Fitting a minibinder to a DUF1579 domain

A protein surface that mixes greasy side chains with charged ones poses a double problem: a binder must cover the nonpolar patches without stranding the charges beside them. This site on a DUF1579 domain-containing protein is such a surface, built mostly from strands and loops, and the binder is a helical protein of 64 residues. Every structure and binding effect described here is computed, so however reasonable it looks, it has not been measured.

The target sequence: MTEQQPGLSQPKPTWTIGGLGAEKPFPDYKEKLALFGQFVGDWVIEEARYPRPHGVELRSQGEIHFGWILDGRAVQDVFMSRDPDTGRAVPVGTTVRFYDPKLDAWQSTWISPVQELVQTFIGRKIGDEIVLESKTRDGYPEKWIFSEITKNSFRWHAEETHDNGKTWILTEEMRVRRKISARPGPGQDRIS

The starting binder: MREELRERLRKMQNGEGLEPKAVRDFIEDLAEAGADSEIIDAAEDVLKKHGHLAPDLIFLKMLR

Predicted complex (target, then binder):
């Protein structure tokens, strides 16, 4: 018996490539999903800084693009660095994040083939910030923090401790702004 | 340490040590050693010729 079942004319899912994307959050836990859902859209990294205590600080610009995936149960971003000479943005890695109701926290996993790195964080809203906690590749406690969050901007930074939390070393900081899309307007003939 | 970086650069110029991790380690070490502009320029010329290292080329340019 082949696939001649009733109901094969199912409603088309709202996805782009094999079910990878979604247009809206999953209905359950809507308020919780908004924590990272607020970032959905396209962003310009105006400045990324990589401090070095004993060397030259690295600086760059880039892009980050957030979208709903997995039927709106997760938010994914792609982080891209921009070549300052050509203007071309090159993907560096991606993060997949989902809200875990048993933990009342987000599970957040950074994946970068470029860095040969997979790193999972537990994230919570703390005050007006979002604080993600994990350990570095070398086992040091690390935080990734979204702060100064508005509808159209945020600061992000990474810090780590090598003395059990007595001091924290800034390892990366970004200033990020939402990309304003230029669309064909209502038309040059439109009267509002 | 500068001599060691120049030797790693020469190996890269000859097609050796061009694994992504080795290149990123080189760039980190170059940053710690003061980011010598002659070494940056020469490394950029090498990495431009290797498409699989496009992210690492951008990483190198972050030193400028």
């Amino acid at each position: 018996m082949t696939e001649q079942q009733p109901g094969l004319s199912q409603p088309k899912p709202t996805w782009t490539i094999g079910g990878l994307g979604a247009e809206k959050p999953f209905p359950d836990y809507k308020e919780k999903l908004a924590l990272f859902g607020q970032f959905v859209g396209d962003w310009v990294i105006e400045e990324a800084r990589y401090p070095r205590p004993h060397g030259v600080e690295l600086r760059s610009q880039g892009e980050i693009h957030f979208g709903w995936i997995l039927d709106g149960r997760a938010v994914q971003d792609v982080f891209m660095s921009r070549d300052p000479d050509t203007g071309r943005a090159v993907p560096v890695g991606t993060t997949v994040r989902f809200y875990d109701p048993k933990l009342d926290a987000w599970q957040s996993t950074w994946i970068s083939p470029v860095q040969e790195l997979v790193q999972t964080f537990i994230g919570r809203k703390i005050g007006d910030e979002i604080v993600l906690e994990s350990k570095t590749r070398d086992g040091y406690p690390e935080k990734w923090i979204f702060s100064e969050i508005t509808k159209n901007s945020f600061r992000w930074h990474a810090e780590e401790t090598h003395d059990n939390g007595k001091t924290w070393i800034l390892t990366e900081e970004m200033r990020v702004r939402r990309k304003i899309s230029a669309r064909p307007g209502p038309g040059q003939d439109r009267i509002s | 340490m500068r001599e060691e970086l120049r030797e790693r650069l020469r190996k890269m110029q000859n097609g050796e040590g061009l694994e992504p991790k080795a290149v990123r380690d080189f760039i980190e070490d170059l940053a710690e050693a003061g980011a010598d502009s002659e070494i940056i320029d020469a490394a950029e010329d090498v990495l431009k010729k290797h498409g699989h290292l496009a992210p690492d080329l951008i990483f190198l340019k972050m030193l400028r």

Each mutant carries one substitution in the working design, the best binder so far. At the outset, the binder's fourth helix makes most of the contacts.

We begin with I27V, in the second helix, where Ile27 has no consistent partner on the target. The mutant is less likely to bind, by the model. It finds no reliable placement on the target, which the contacts do not explain, and Ile27 stays.

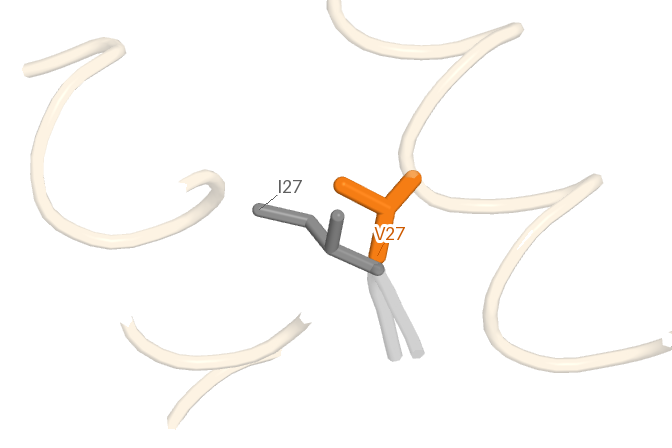
I27V, with no target residue near enough to draw; close-ups show the old side chain in gray, the new in orange and target residues in blue. These views use one predicted model apiece and draw its polar contacts as dashes; some don't hold up in repeat predictions, and the text doesn't count them.

I58V shortens a fourth-helix residue that rests against the target's Ser81, Arg82, Asp83 and Val90. Predicted binding is essentially unchanged. Valine keeps all of these but Arg82, while the binder's Glu32 gains a salt bridge to the target's Arg52. Either the missing carbon matters little or the two changes offset each other. The working design keeps isoleucine.

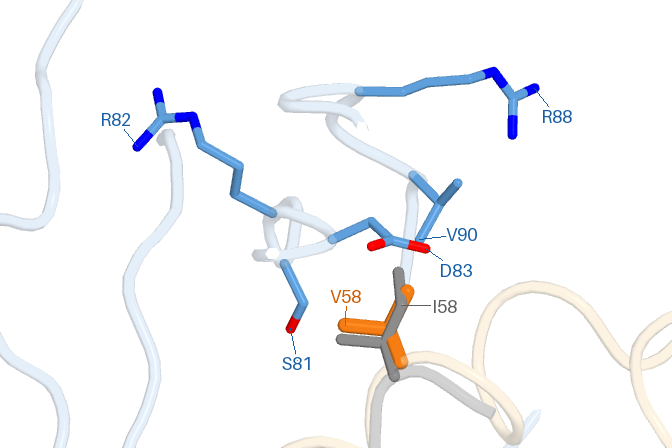
I58V beside the target's Ser81, Arg82, Asp83, Arg88 and Val90.

In the same helix, K61N replaces a lysine that lies along the target's Asp83, Pro84 and Asp85 and forms salt bridges with both aspartates. The substitution is computed to be unfavorable. The model can no longer place the binder with confidence, probably because asparagine has neither the reach nor the charge for this acidic loop.

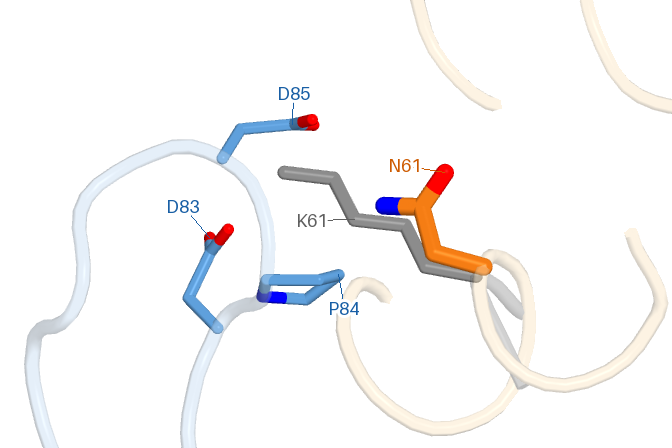
K61N laid onto the earlier design's pose, with the target's Asp83, Pro84 and Asp85.

K61M puts a long, uncharged chain in place of the same salt-bridging lysine. By the model, this mutant is less likely to bind. Its placement is also uncertain. Methionine roughly matches lysine's shape, so the result suggests that length without the ammonium group is not enough. Lys61 remains.

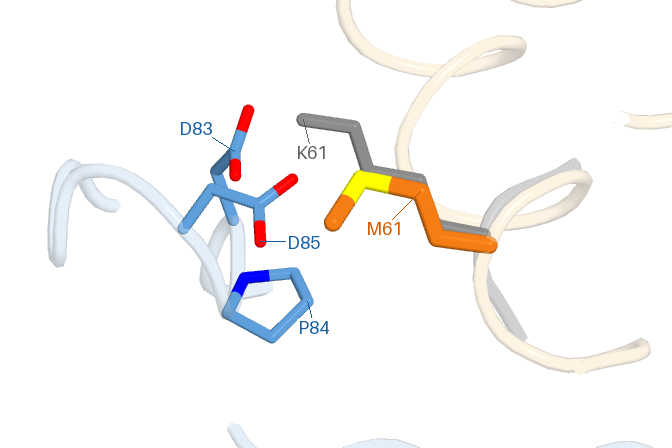
K61M laid onto the earlier design's pose, near the target's Asp83, Pro84 and Asp85.

E44I changes a third-helix glutamate that sits close to the target's Asp85, one negative charge beside another. The model makes this mutant far more likely to bind, and it becomes the working design. Ile44 has no lasting target contact, so the gain plausibly comes from removing repulsion.

The binder also shifts. Its Pro20 meets the target's Glu116, its Ile27 meets the target's Leu58, and its Arg24 comes near the like-charged target Arg52. Some contacts go, including a backbone hydrogen bond from binder Ala31 to target Val56, and the rearrangement as a whole may contribute to the result.

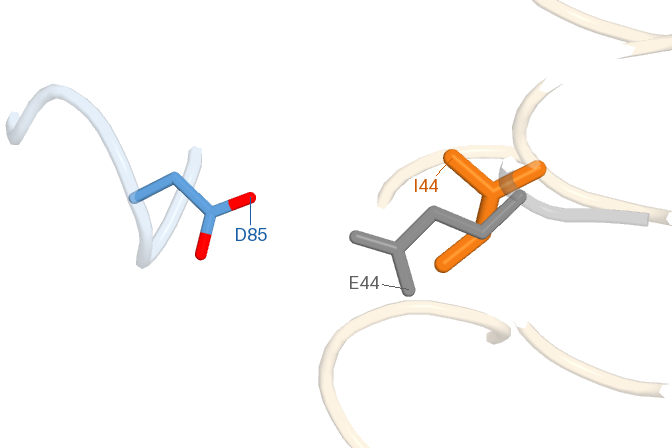
E44I and the target's Asp85.

G51K adds a long, charged side chain at a binder loop glycine that makes no regular contact with the target. The computed effect is strongly unfavorable. Lys51 finds no partner either, but the binder moves: its Pro20 and Ile27 lose their new contacts, and its Arg24 pairs with the target's Glu116 while approaching the target's Arg137. Glycine permits backbone angles that other residues resist, and this loop may need them. Gly51 is retained.

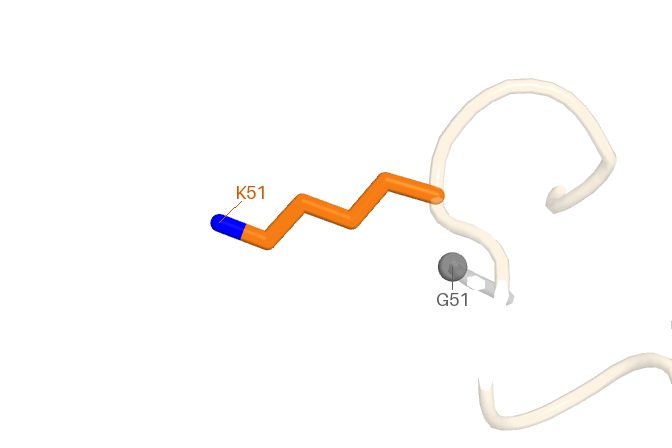
G51K, with the old binder laid onto the new pose and no target residue near enough to draw.

F59D exchanges an aromatic ring in the fourth helix for a small acid. In the working design, that ring lies against the target's Tyr50, Leu58, Arg59 and Ser60. The mutant is less likely to bind, by the model, and is set aside. Asp59 holds none of these contacts, and the binder's Ile27 and Glu28 lose their packing too. A short, charged group is presumably a poor cover for this largely nonpolar patch.

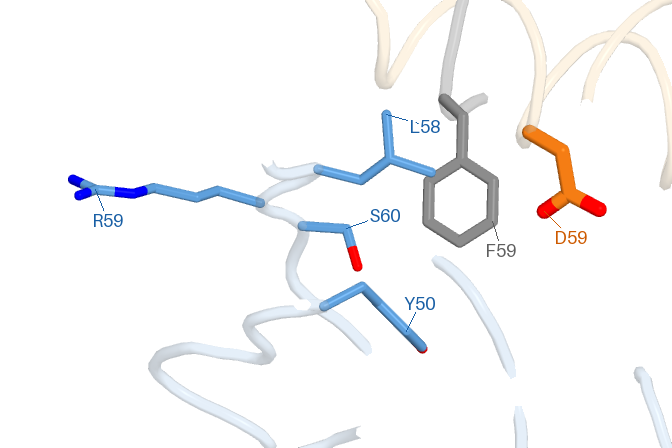
F59D with the target's Tyr50, Leu58, Arg59 and Ser60.

S37Q lengthens a third-helix serine that has no stable target contact. The substitution is computed to be about neutral. Glutamine makes no such contact either, as expected for a position outside the interface, and the working design is unchanged.

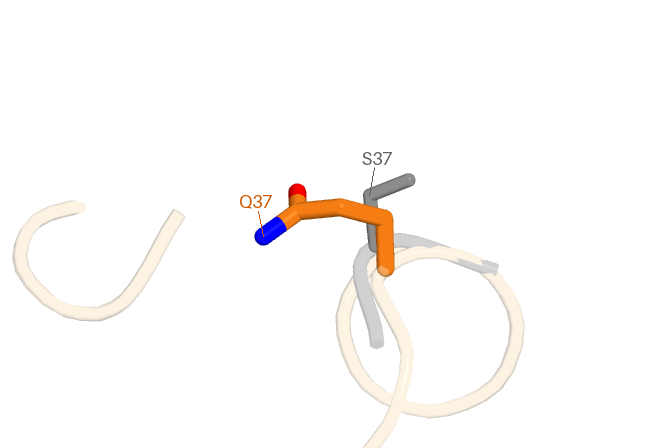
S37Q, with no target residue close enough to show.

F59L puts a smaller hydrophobic group where the ring touches the target's Tyr50, Leu58, Arg59 and Ser60. The model scores the substitution as unfavorable. Leucine reaches only Tyr50, and new contacts by the binder's Ala31 and Leu63 do not make up the difference. Hydrophobicity alone seems insufficient without the breadth of the ring, so Phe59 stays.

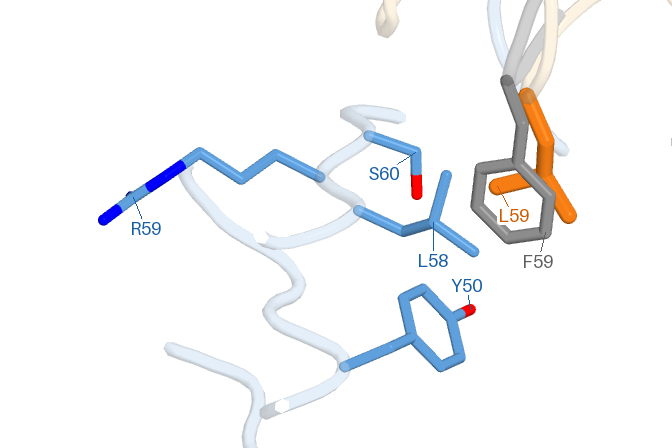
F59L among the target's Tyr50, Leu58, Arg59 and Ser60.

A54F enlarges a loop alanine, just before the fourth helix, that touches the target's Val90. Binding becomes less likely, by the model. Phenylalanine still touches only Val90, and the binder's Glu32 loses contact with the target's His54. The extra bulk appears to find no pocket to fill, and alanine is kept.

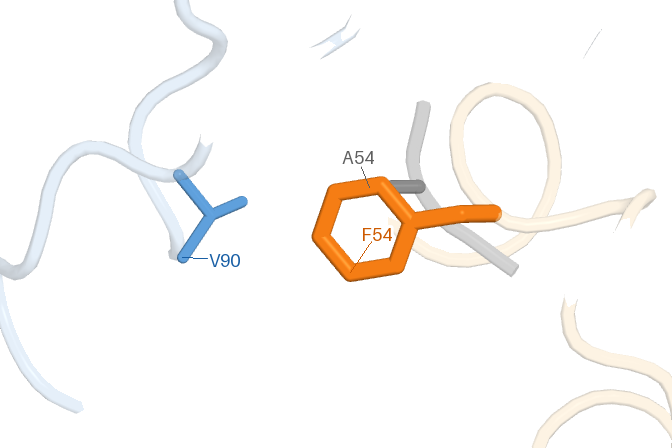
A54F next to the target's Val90.

I27T introduces a hydroxyl at a residue that now leans on the target's Leu58. This mutant is far less likely to bind, by the model, and is not carried forward. No dependable pose emerges. A likely reason is that a polar group sits badly against leucine, where it would shed water without gaining a hydrogen bond.

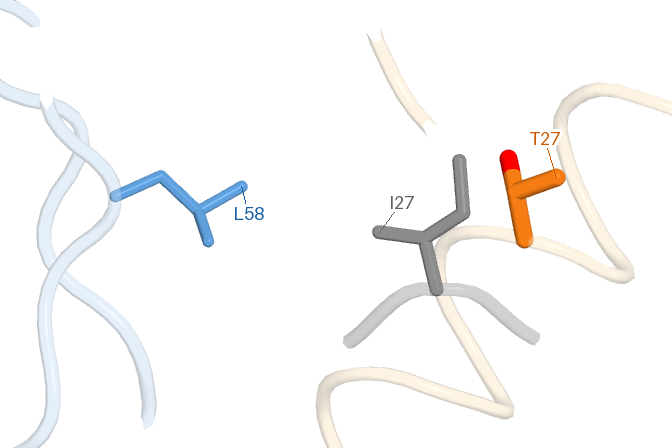
I27T and the target's Leu58.

I27V is now tried in the design that carries E44I, again replacing the isoleucine that touches the target's Leu58. Here it is computed to be favorable, and the mutant becomes the working design. Valine preserves the Leu58 contact. It has nearly the shape of threonine, which supports the idea that this spot needs to be nonpolar. The contacts do not show why it beats isoleucine here, but the same substitution was unfavorable before E44I, so its effect depends on the surrounding design.

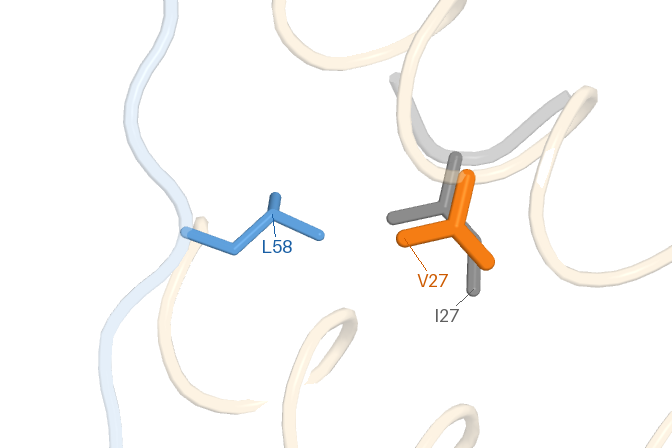
I27V against the target's Leu58.

D56S alters an aspartate near the start of the binder's fourth helix, with no persistent target contact. The model finds it highly unfavorable and cannot settle on a pose. Contacts offer no explanation. Aspartate often stabilizes the first turn of a helix, so the cost could lie within the binder, which keeps its Asp56.

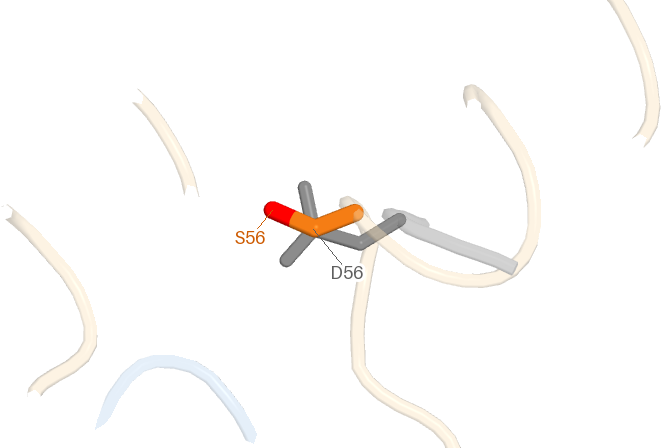
D56S, with no target residue within drawing range.

K61R keeps a positive charge on the residue that bridges the target's Asp83 and Asp85 and lies along its Pro84. By the model, the mutant is much less likely to bind. Like the asparagine and methionine mutants, it lacks a trustworthy pose. Charge alone evidently does not suffice, and arginine's broad, flat tip may fit poorly where lysine's compact one fits well. Lysine stays.

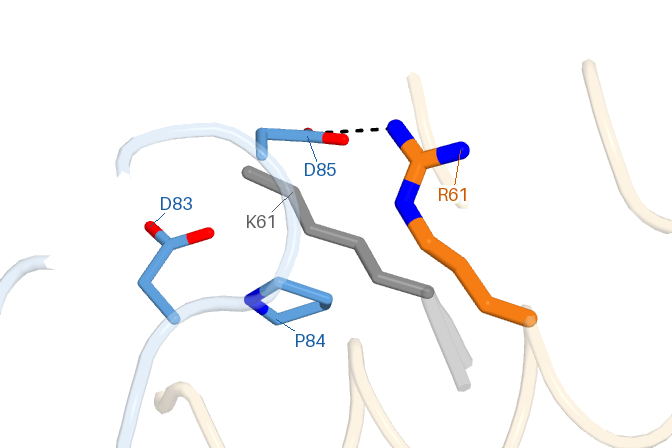
K61R with the target's Asp83, Pro84 and Asp85.

A54L places a branched side chain where alanine touches the target's Val90. The substitution is computed to be very unfavorable and is dropped. Leucine leaves Val90 and only grazes the target's Val114, while the binder's Glu32 and Met62 lose contacts. Together with A54F, this suggests that the position has little room.

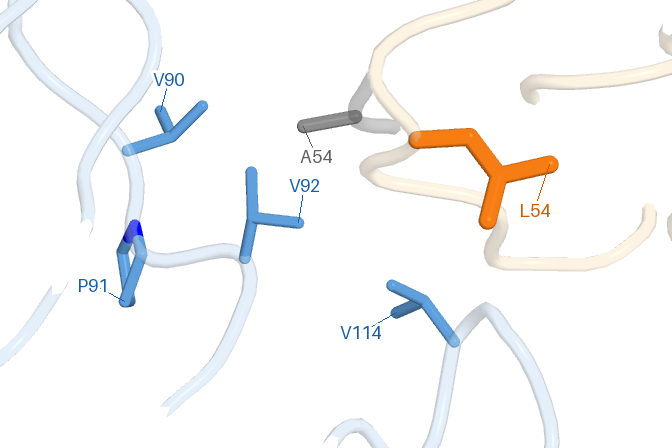
A54L near the target's Val90, Pro91, Val92 and Val114.

E32D removes one methylene from a second-helix glutamate that rests on the target's His54 and Val56. The mutant is more likely to bind, by the model, and takes over as the working design. Asp32 forms a salt bridge with the target's Arg52 and a hydrogen bond to the backbone of its Val56. The binder's Ala31 also settles against Val56, and its Arg24 no longer sits near the target's Arg52. The shorter chain seems to hold the carboxylate where it can serve both partners.

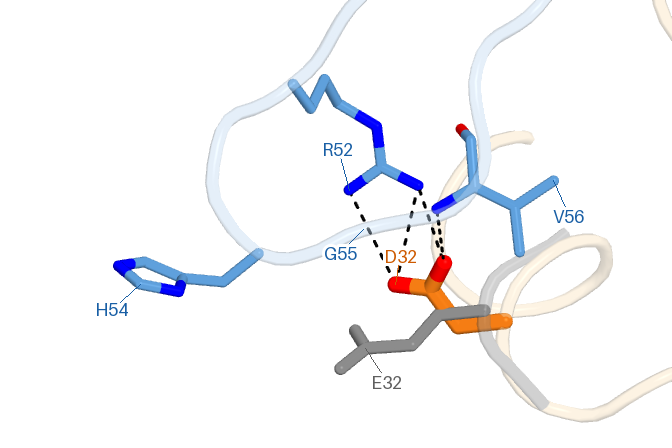
E32D with the target's Arg52, His54, Gly55 and Val56.

F59Y adds a hydroxyl to the ring that covers the target's Tyr50, Leu58, Arg59 and Ser60. The computed effect is unfavorable, so phenylalanine remains. Tyrosine hydrogen-bonds to Tyr50 and keeps the other contacts except Arg59. The new bond may not repay the lost packing and the cost of pulling the hydroxyl out of water.

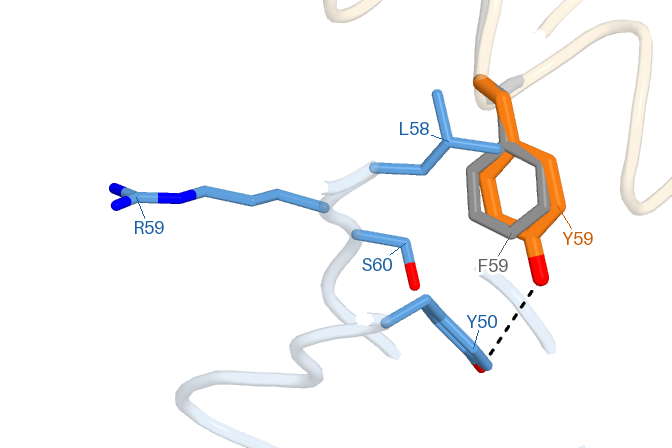
F59Y with the target's Tyr50, Leu58, Arg59 and Ser60.

The best design overall is I27V/E32D/E44I. By the model it is far more likely to bind than the starting binder, and its interface is predicted with confidence.

The final sequence: MREELRERLRKMQNGEGLEPKAVRDFVEDLADAGADSEIIDAAIDVLKKHGHLAPDLIFLKMLR

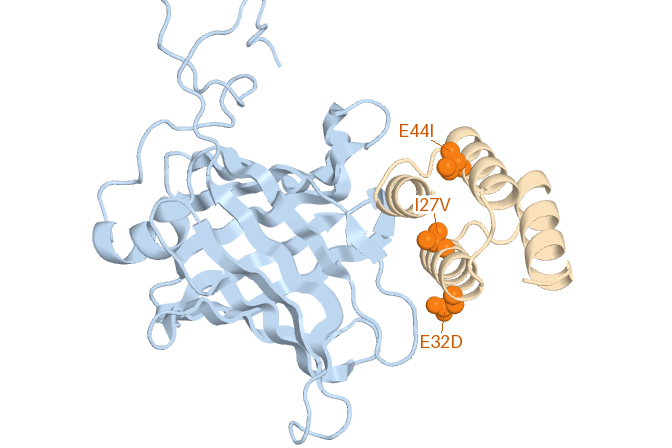
The final complex, with the target in pale blue, the binder in pale orange and the side chains that differ from the start as orange spheres.

For this target, the predictions favor an interface carried by the binder's second and fourth helices. In the fourth, they favor phenylalanine at 59, spanning the target's Tyr50, Leu58, Arg59 and Ser60, and lysine at 61, between the target's Asp83 and Asp85. Position 58 accepts isoleucine or valine against the target's Ser81, Asp83 and Val90. In the second helix, they favor a small nonpolar residue at 27 against the target's Leu58, once position 44 is isoleucine, and a short acid at 32 for the target's Arg52 and Val56 backbone. The binder's Pro20, Glu28, Ala31, Pro55, Met62 and Arg64 also touch the target, though their importance is untested.

The predictions argue against an acid at binder position 44 near the target's Asp85, bulk at 54, and a hydroxyl at 27 or 59. They also favor keeping the binder's Gly51 and Asp56, which seem to matter without any steady hold on the target.